Biochemist: The target is a DUF2383 domain-containing protein from an unclassified Candidatus Nanosynbacter.

Target sequence: MLTKENLESMLTENTEAISVYTEILKGKVSTLNTYNNGISDIMGDYPNLQKTHIQEDSEALRDLLVSICHNGLEGSLEAVQGKINEMLGAVSSIAEEESSMSDWPGCYWIQYWKFLRDLRDLITTEVPLYQASNLAIAKKLAELAD

Starting binder: MDELELLKELYKGVTEKNLVEILKALREFTRIYYDEDDDIFHALFIKIRKKILKIVINKILNDDDDDDEDYKELKELVEKFIKKREEEE

Structure prediction before any mutation:
């Protein structure tokens, strides 16, 4: 049987783990800035890329990530989840087009797609699991206080 | 802390069913392996983390019942990770 002391220690460790994910996500923001700079650098050379919203979408994603890092990963993650899913489709389409044109950007867009996929997994699975664990611990602690 | 020593601390915690020590080791394990480039190690990391959190949630919700099968599976995943890390050293 888990003691109150065990549950409190587990809650502390899970809270520290969420802090680790905040640090990881800040690193993802830094990586995304690098991709955003790369997109900005090539935008003028590729007319079909200029017809997309990828630059604006990628900058909007960055702003969403910065916001949830600032809020300590609290609250709903639905806006950032939706933006990532939208961008995964868009980046996949860009990668297919650029690859058939024999340009270097195809390789670049595949790497960006993989980055977005991994970011989606972080936001949709990994952080929510720790949040669910903390909710379960808090519920059990409240029950023991009764 | 050396990566292999951290994995051995995780293994000890799993063997002893010490959830506080497991979570403490998992936090540091996450810090090291979240961005792991090797597909095998990354997949093992994800499986280990999911299993640990499932064990924690189940223990809390099911009136502290231990699921010996979940602990066995977790122990095997950690052994596999340690074995593969040792082979690369």
């Amino acid at each position: 049987m888990l003691t109150k002391e065990n549950l409190e220690s587990m809650l502390t460790e899970n809270t520290e783990a969420i802090s680790v994910y905040t640090e990881i996500l800040k690193g993802k923001v830094s990586t995304l800035n690098t991709y955003n700079n790369g997109i900005s650098d090539i935008m003028g050379d590729y007319p079909n890329l200029q017809k997309t919203h990828i630059q604006e979408d990628s900058e909007a994603l960055r702003d969403l990530l910065v916001s949830i890092c600032h809020n300590g990963l609290e609250g709903s993650l639905e806006a950032v989840q939706g933006k990532i899913n939208e961008m995964l489709g868009a980046v996949s389409s860009i990668a297919e087009e650029e690859s058939s044109m024999s340009d270097w950007p195809g390789c670049y867009w595949i790497q960006y797609w993989k980055f977005l996929r991994d970011l989606r997994d972080l936001i949709t699975t990994e952080v929510p699991l720790y949040q669910a664990s903390n909710l379960a611990i808090a519920k059990k602690l409240a029950e023991l206080a009764d | 802390m050396d990566e292999l020593e951290l994995l051995k601390e995780l293994y000890k915690g799993v063997t002893e069913k010490n959830l506080v020590e497991i979570l403490k080791a998992l936090r540091e394990f996450t810090r090291i392996y979240y961005d792991e480039d090797d597909d095998i190690f990354h997949a093992l990391f994800i499986k280990i983390r999911k299993k640990i959190l499932k064990i924690v949630i189940n223990k809390i919700l099911n009136d502290d019942d231990d699921d010996d099968e979940d602990y066995k599976e977790l122990k095997e995943l950690v052994e596999k990770f340690i074995k593969k890390r040792e082979e690369e050293e």

Structural biologist: Every structure and binding outcome here is predicted, not measured.

Biochemist: What happens with K24->D and L26->T, in the binder's second helix?

Structural biologist: The mutant ranks far worse than the start. Binder K24 originally lies against target E13, and L26 grazes target Y130. An aspartate beside E13 could be repelled, but the mutant has no reliable placement on the target, so neither mutation can be singled out.

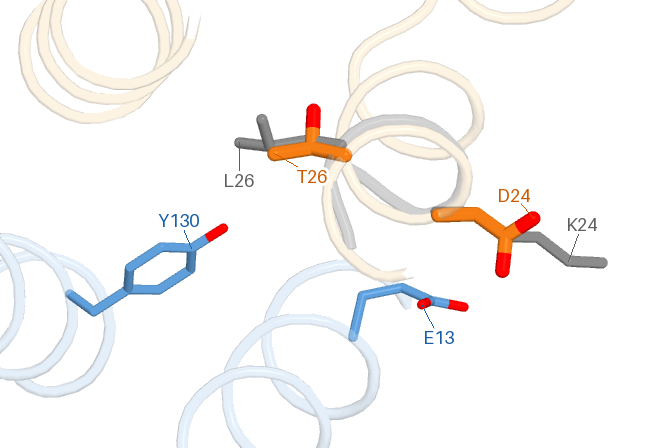
K24->D and L26->T, with old side chains in gray, new ones in orange, and target E13 and Y130 in blue. Each close-up shows one of several predicted models, with close polar atoms joined by dashes; the text counts only contacts that most of the models share.

Biochemist: And V20->H, in the same helix?

Structural biologist: It ranks lower. Histidine keeps valine's contact with target S9 and adds E13. Elsewhere, binder L19 gains target L2, while binder R31 loses target V20. These contacts don't clearly explain the drop.

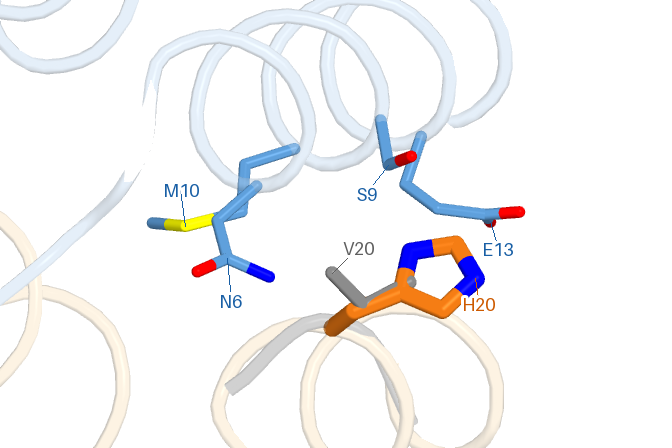
V20->H beside target N6, S9, M10 and E13.

Biochemist: How about L26->Y with two loop mutations, D35->Q and D63->R?

Structural biologist: Predicted binding is much worse, and no dependable pose emerges. The original D35 and D63 form salt bridges with target K28 and K140, respectively. Removing both charges may hurt, as may a bulky tyrosine near target Y130.

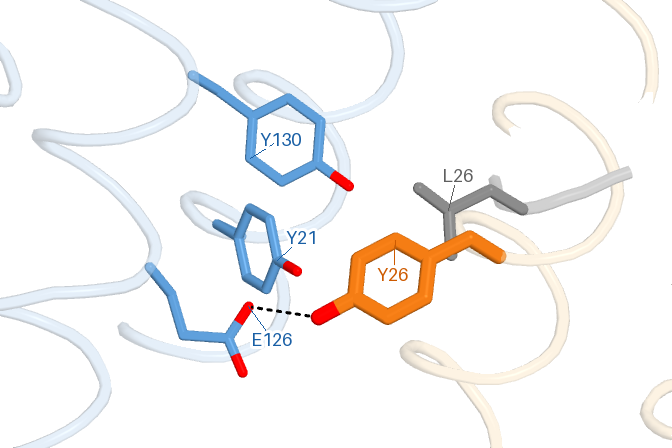
L26->Y with target Y21, E126 and Y130.

Biochemist: What about R27->A in the second helix, plus R49->H and L53->V in the third?

Structural biologist: This mutant underperforms the start in silico. Alanine gives up the salt bridge to target E13 and touches only A17. Histidine stays against target E126 but loses that salt bridge and a hydrogen bond to Y21, while valine trades target Y130 for S133. New contacts elsewhere apparently don't compensate.

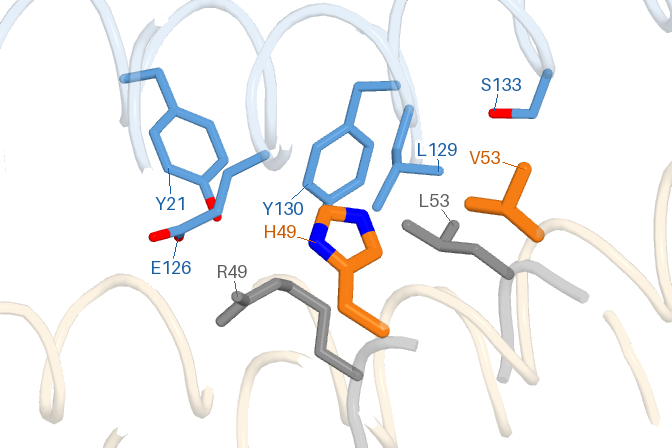
R49->H and L53->V near target Y21, E126, L129, Y130 and S133.

Biochemist: And I60->V with L61->E, toward the end of the third helix?

Structural biologist: The pair ranks better and becomes the working design. Valine retains target A136, I137 and K140 and adds L7. Position 61, previously without a stable partner, now brushes target A136. The smaller valine may fit this largely nonpolar patch better, though the glutamate could also contribute.

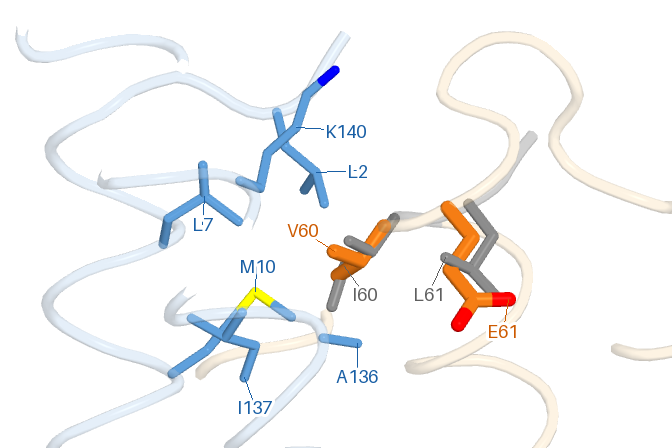
I60->V and L61->E with target L7, A136, I137 and K140 among their neighbours.

Biochemist: What does Y34->K do, in the second helix?

Structural biologist: The ranking hardly moves, so tyrosine stays. Either side chain rests against target I24, lysine presumably through its hydrocarbon stem. Binder D39 and H42 gain contacts with target R117 and D118, to no net benefit.

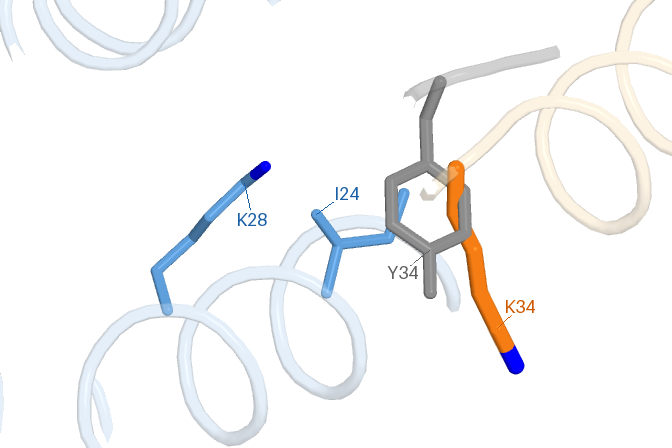
Y34->K beside target I24 and K28.

Biochemist: How do L23->Y, R49->L and I57->L fare together?

Structural biologist: They rank below the working design. On the second helix, tyrosine keeps target M10 and N14, adds E13 and I137, and hydrogen-bonds to S133. On the third, L49 loses arginine's polar bonds, and L57 leaves target A132 and S133, only skimming A136. The larger ring might be disturbing the fit despite its extra contacts.

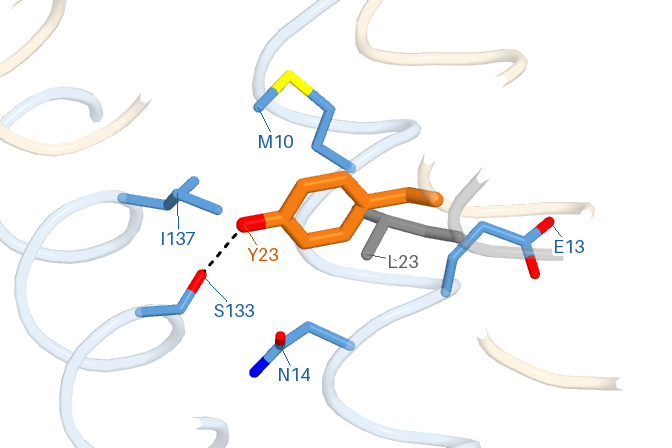
L23->Y among target M10, E13, N14, S133 and I137.

Biochemist: And R49->L alone?

Structural biologist: It is predicted to bind better and joins the working design. Leucine still touches target E126, without the salt bridge or the hydrogen bond to target Y21. Meanwhile, binder D39 pairs with target R117, and binder H42 meets target D118 and hydrogen-bonds to D121. Perhaps the shorter side chain lets this helix settle. The previous setback therefore seems to involve L23->Y, I57->L or both.

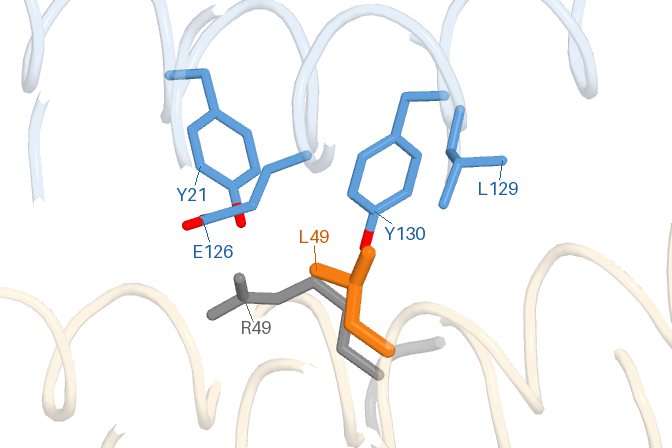
R49->L with target Y21, E126, L129 and Y130.

Biochemist: What comes of L26->M, R27->K and L53->M?

Structural biologist: This mutant ranks higher, and all three carry forward. Lysine forms salt bridges with both target E13 and E16, where arginine bridges only E13. The methionines keep the leucines' partners: M26 grazes target Y130, and M53 covers target L129 and Y130. Binder Y34 also gains target Y21, L122 and a hydrogen bond to E126. Better charge pairing is plausible, but no mutation is isolated.

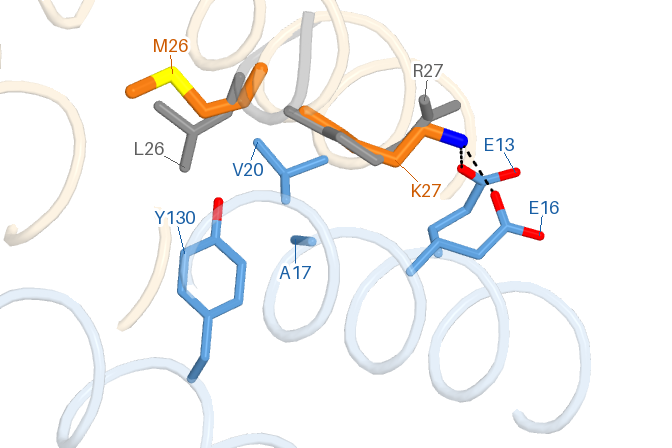
R27->K and L26->M near target E13, E16, A17, V20 and Y130.

Biochemist: What about T30->I, F45->Y and V56->P?

Structural biologist: They rank far lower, with no trustworthy pose. In the working design, T30 touches target Y21, F45 skims target Y21 and E126, and V56 meets target M10. Proline lacks the backbone hydrogen that helices use for bonding, so it may distort the third helix.

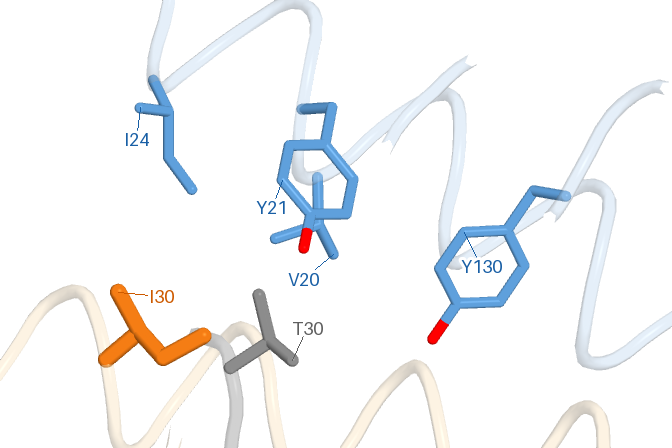
T30->I, with the mutant laid onto the earlier design's pose, near target V20, Y21, I24 and Y130.

Biochemist: And T30->L, R31->M and D63->F?

Structural biologist: Predicted binding is about the same, and none is kept. Leucine extends from target Y21 to V20 and I24, while methionine preserves the contact with target V20. Phenylalanine lies against target L2 and K140 but loses aspartate's hydrogen bond to the L2 backbone. Gains and losses may cancel.

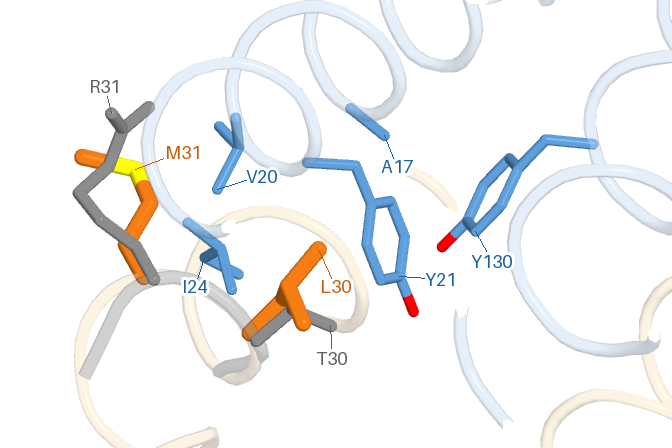
T30->L and R31->M with target A17, V20, Y21, I24 and Y130.

Biochemist: How does K50->V with D63->M compare?

Structural biologist: It ranks about level, leaving the working design as it is. Position 50, on the third helix, shifts from target T125 to L129. Methionine touches target M1 and L2 without the backbone hydrogen bond, suggesting that bond is dispensable.

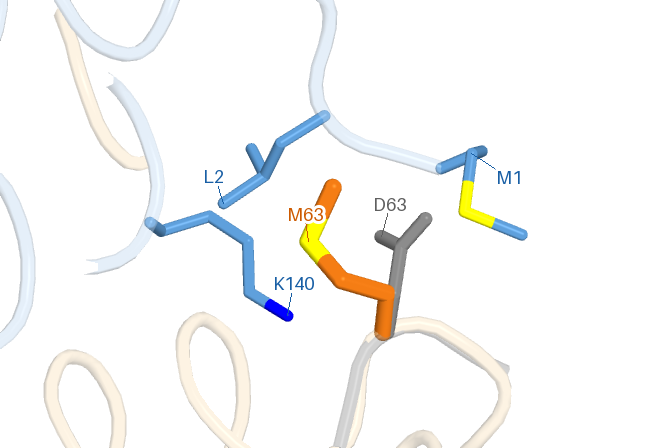
D63->M beside target M1, L2 and K140.

Biochemist: And K27->Y with D63->M?

Structural biologist: That pair underperforms badly in silico. Tyrosine contacts target E16, A17 and V20 but cannot make lysine's salt bridges to E13 and E16. M63 only brushes target L2, and binder Y34 loses its packing against target L122 and E126. Since D63->M is tolerated in the previous mutant, replacing the positive charge at 27 with a ring is the likelier cause.

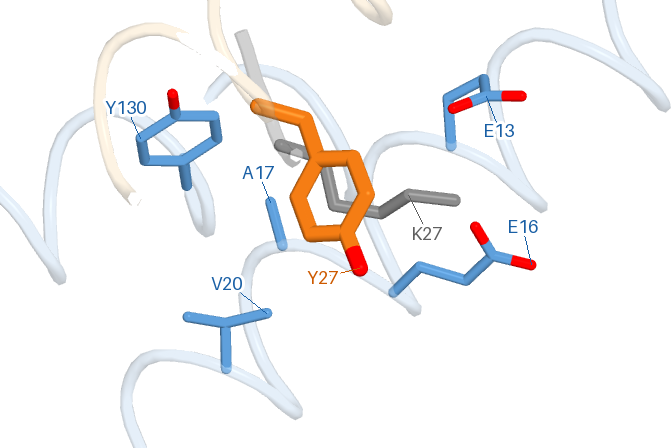
K27->Y near target E13, E16, A17, V20 and Y130.

Biochemist: What does Y34->K do in the present working design?

Structural biologist: Again it ranks about the same and isn't adopted. Tyrosine now touches target Y21, I24, K28, L122 and E126, whereas lysine keeps only I24, and binder F45 picks up target E126. Tyrosine's broad footprint apparently matters less than it looks.

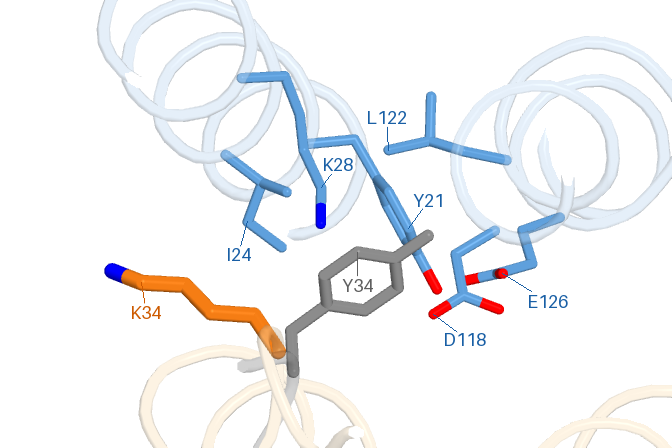
Y34->K with target Y21, I24, K28, D118, L122 and E126.

Biochemist: And D35->Q by itself?

Structural biologist: There is no real change in rank, so aspartate remains. Neither residue holds a lasting contact from this loop. That doesn't settle the mutation's effect on the starting binder, where D35 pairs with target K28.

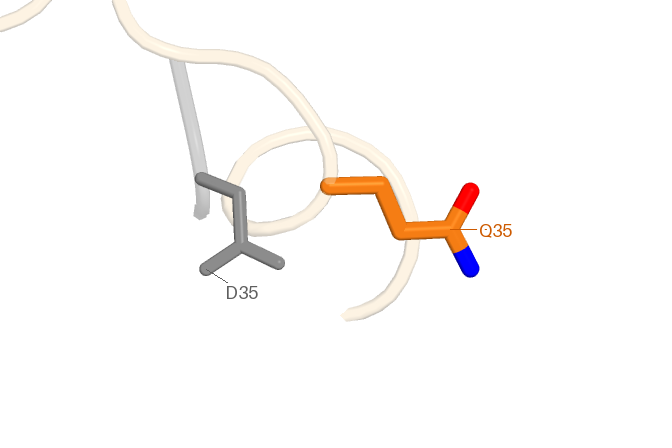
D35->Q, with the old binder laid onto the new pose and no target residue close enough to draw.

Biochemist: What about R31->A and K59->L?

Structural biologist: The mutant is predicted to bind about equally well and is set aside. Alanine still reaches target V20 from the second helix, and leucine still meets target L2 from the third. Neither contact appears to need a positive charge.

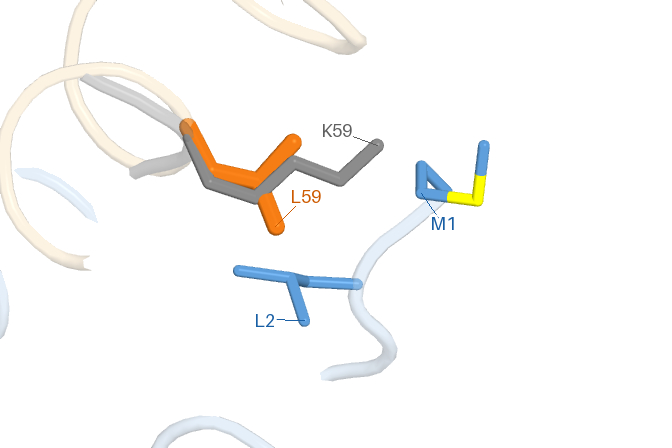
K59->L beside target M1 and L2.

Biochemist: How do T30->I and D63->E turn out?

Structural biologist: They roughly tie with the working design, which stands. Isoleucine keeps target Y21 and adds Y130. Glutamate exchanges target M1 and L2 for a salt bridge with K140. Tolerance of T30->I here points to V56->P or F45->Y in the earlier triple mutant.

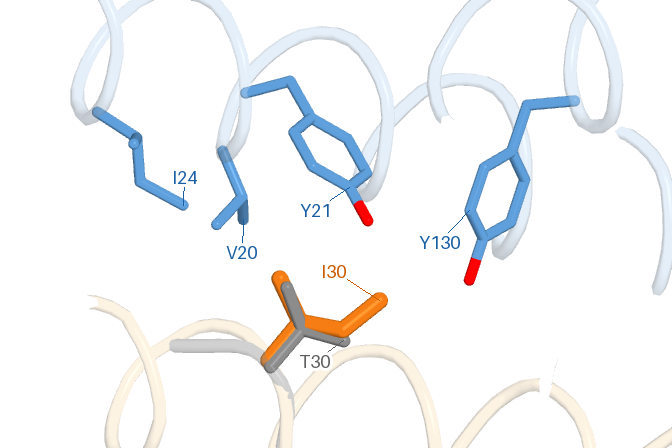
T30->I near target V20, Y21, I24 and Y130.

Biochemist: And R31->G with I57->R?

Structural biologist: This one ranks far worse. Glycine lets go of target V20, arginine loses isoleucine's hold on target A132 and S133, and binder Y34 slips off target Y21, I24 and K28. Glycine may loosen the helix, and a long charged side chain may suit that patch of small residues poorly. Either could be responsible.

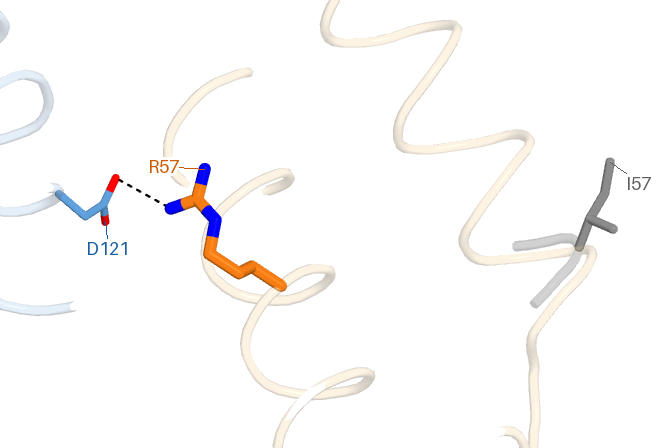
I57->R, with the old binder laid onto the new pose and target D121 drawn.

Biochemist: Which design is best overall?

Structural biologist: The working design carrying L26->M, R27->K, R49->L, L53->M, I60->V and L61->E. It ranks far better than the start, with a confidently predicted interface.

Its sequence: MDELELLKELYKGVTEKNLVEILKAMKEFTRIYYDEDDDIFHALFIKILKKIMKIVINKVENDDDDDDEDYKELKELVEKFIKKREEEE

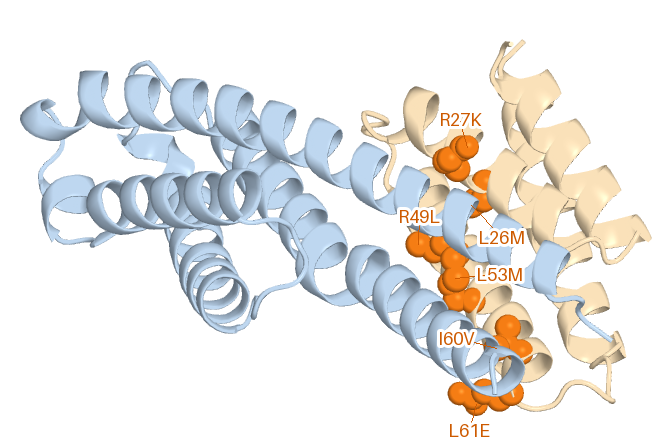
The whole final complex, with the target in pale blue, the binder in pale orange, and side chains that differ from the start as orange spheres.

Biochemist: So what does this target want from a binder?

Structural biologist: The predictions favor two helices with a nonpolar face and well-placed charges. On the second helix, that means leucine at 23 against target M10 and N14, and a positive residue at 27, lysine in the best design, facing target E13 and E16. On the third, they favor leucine over arginine at 49, the only gain traced to a single mutation. Binder L49 and M53 cover target L129 and Y130, binder I57 meets target A132 and S133, and binder V60 sits among target L7, A136 and I137. Binder D39 and H42 add polar links to target R117, D118 and D121.

Binder positions 30, 31, 34, 35, 50, 59 and 63 accept some substitutions without predicted benefit. The predictions disfavor histidine at 20 and, with less certainty because the mutations come in groups, aspartate at 24, an uncharged residue at 27, tyrosine at 23, threonine or tyrosine at 26, leucine or arginine at 57, and proline or glycine within the contacting helices.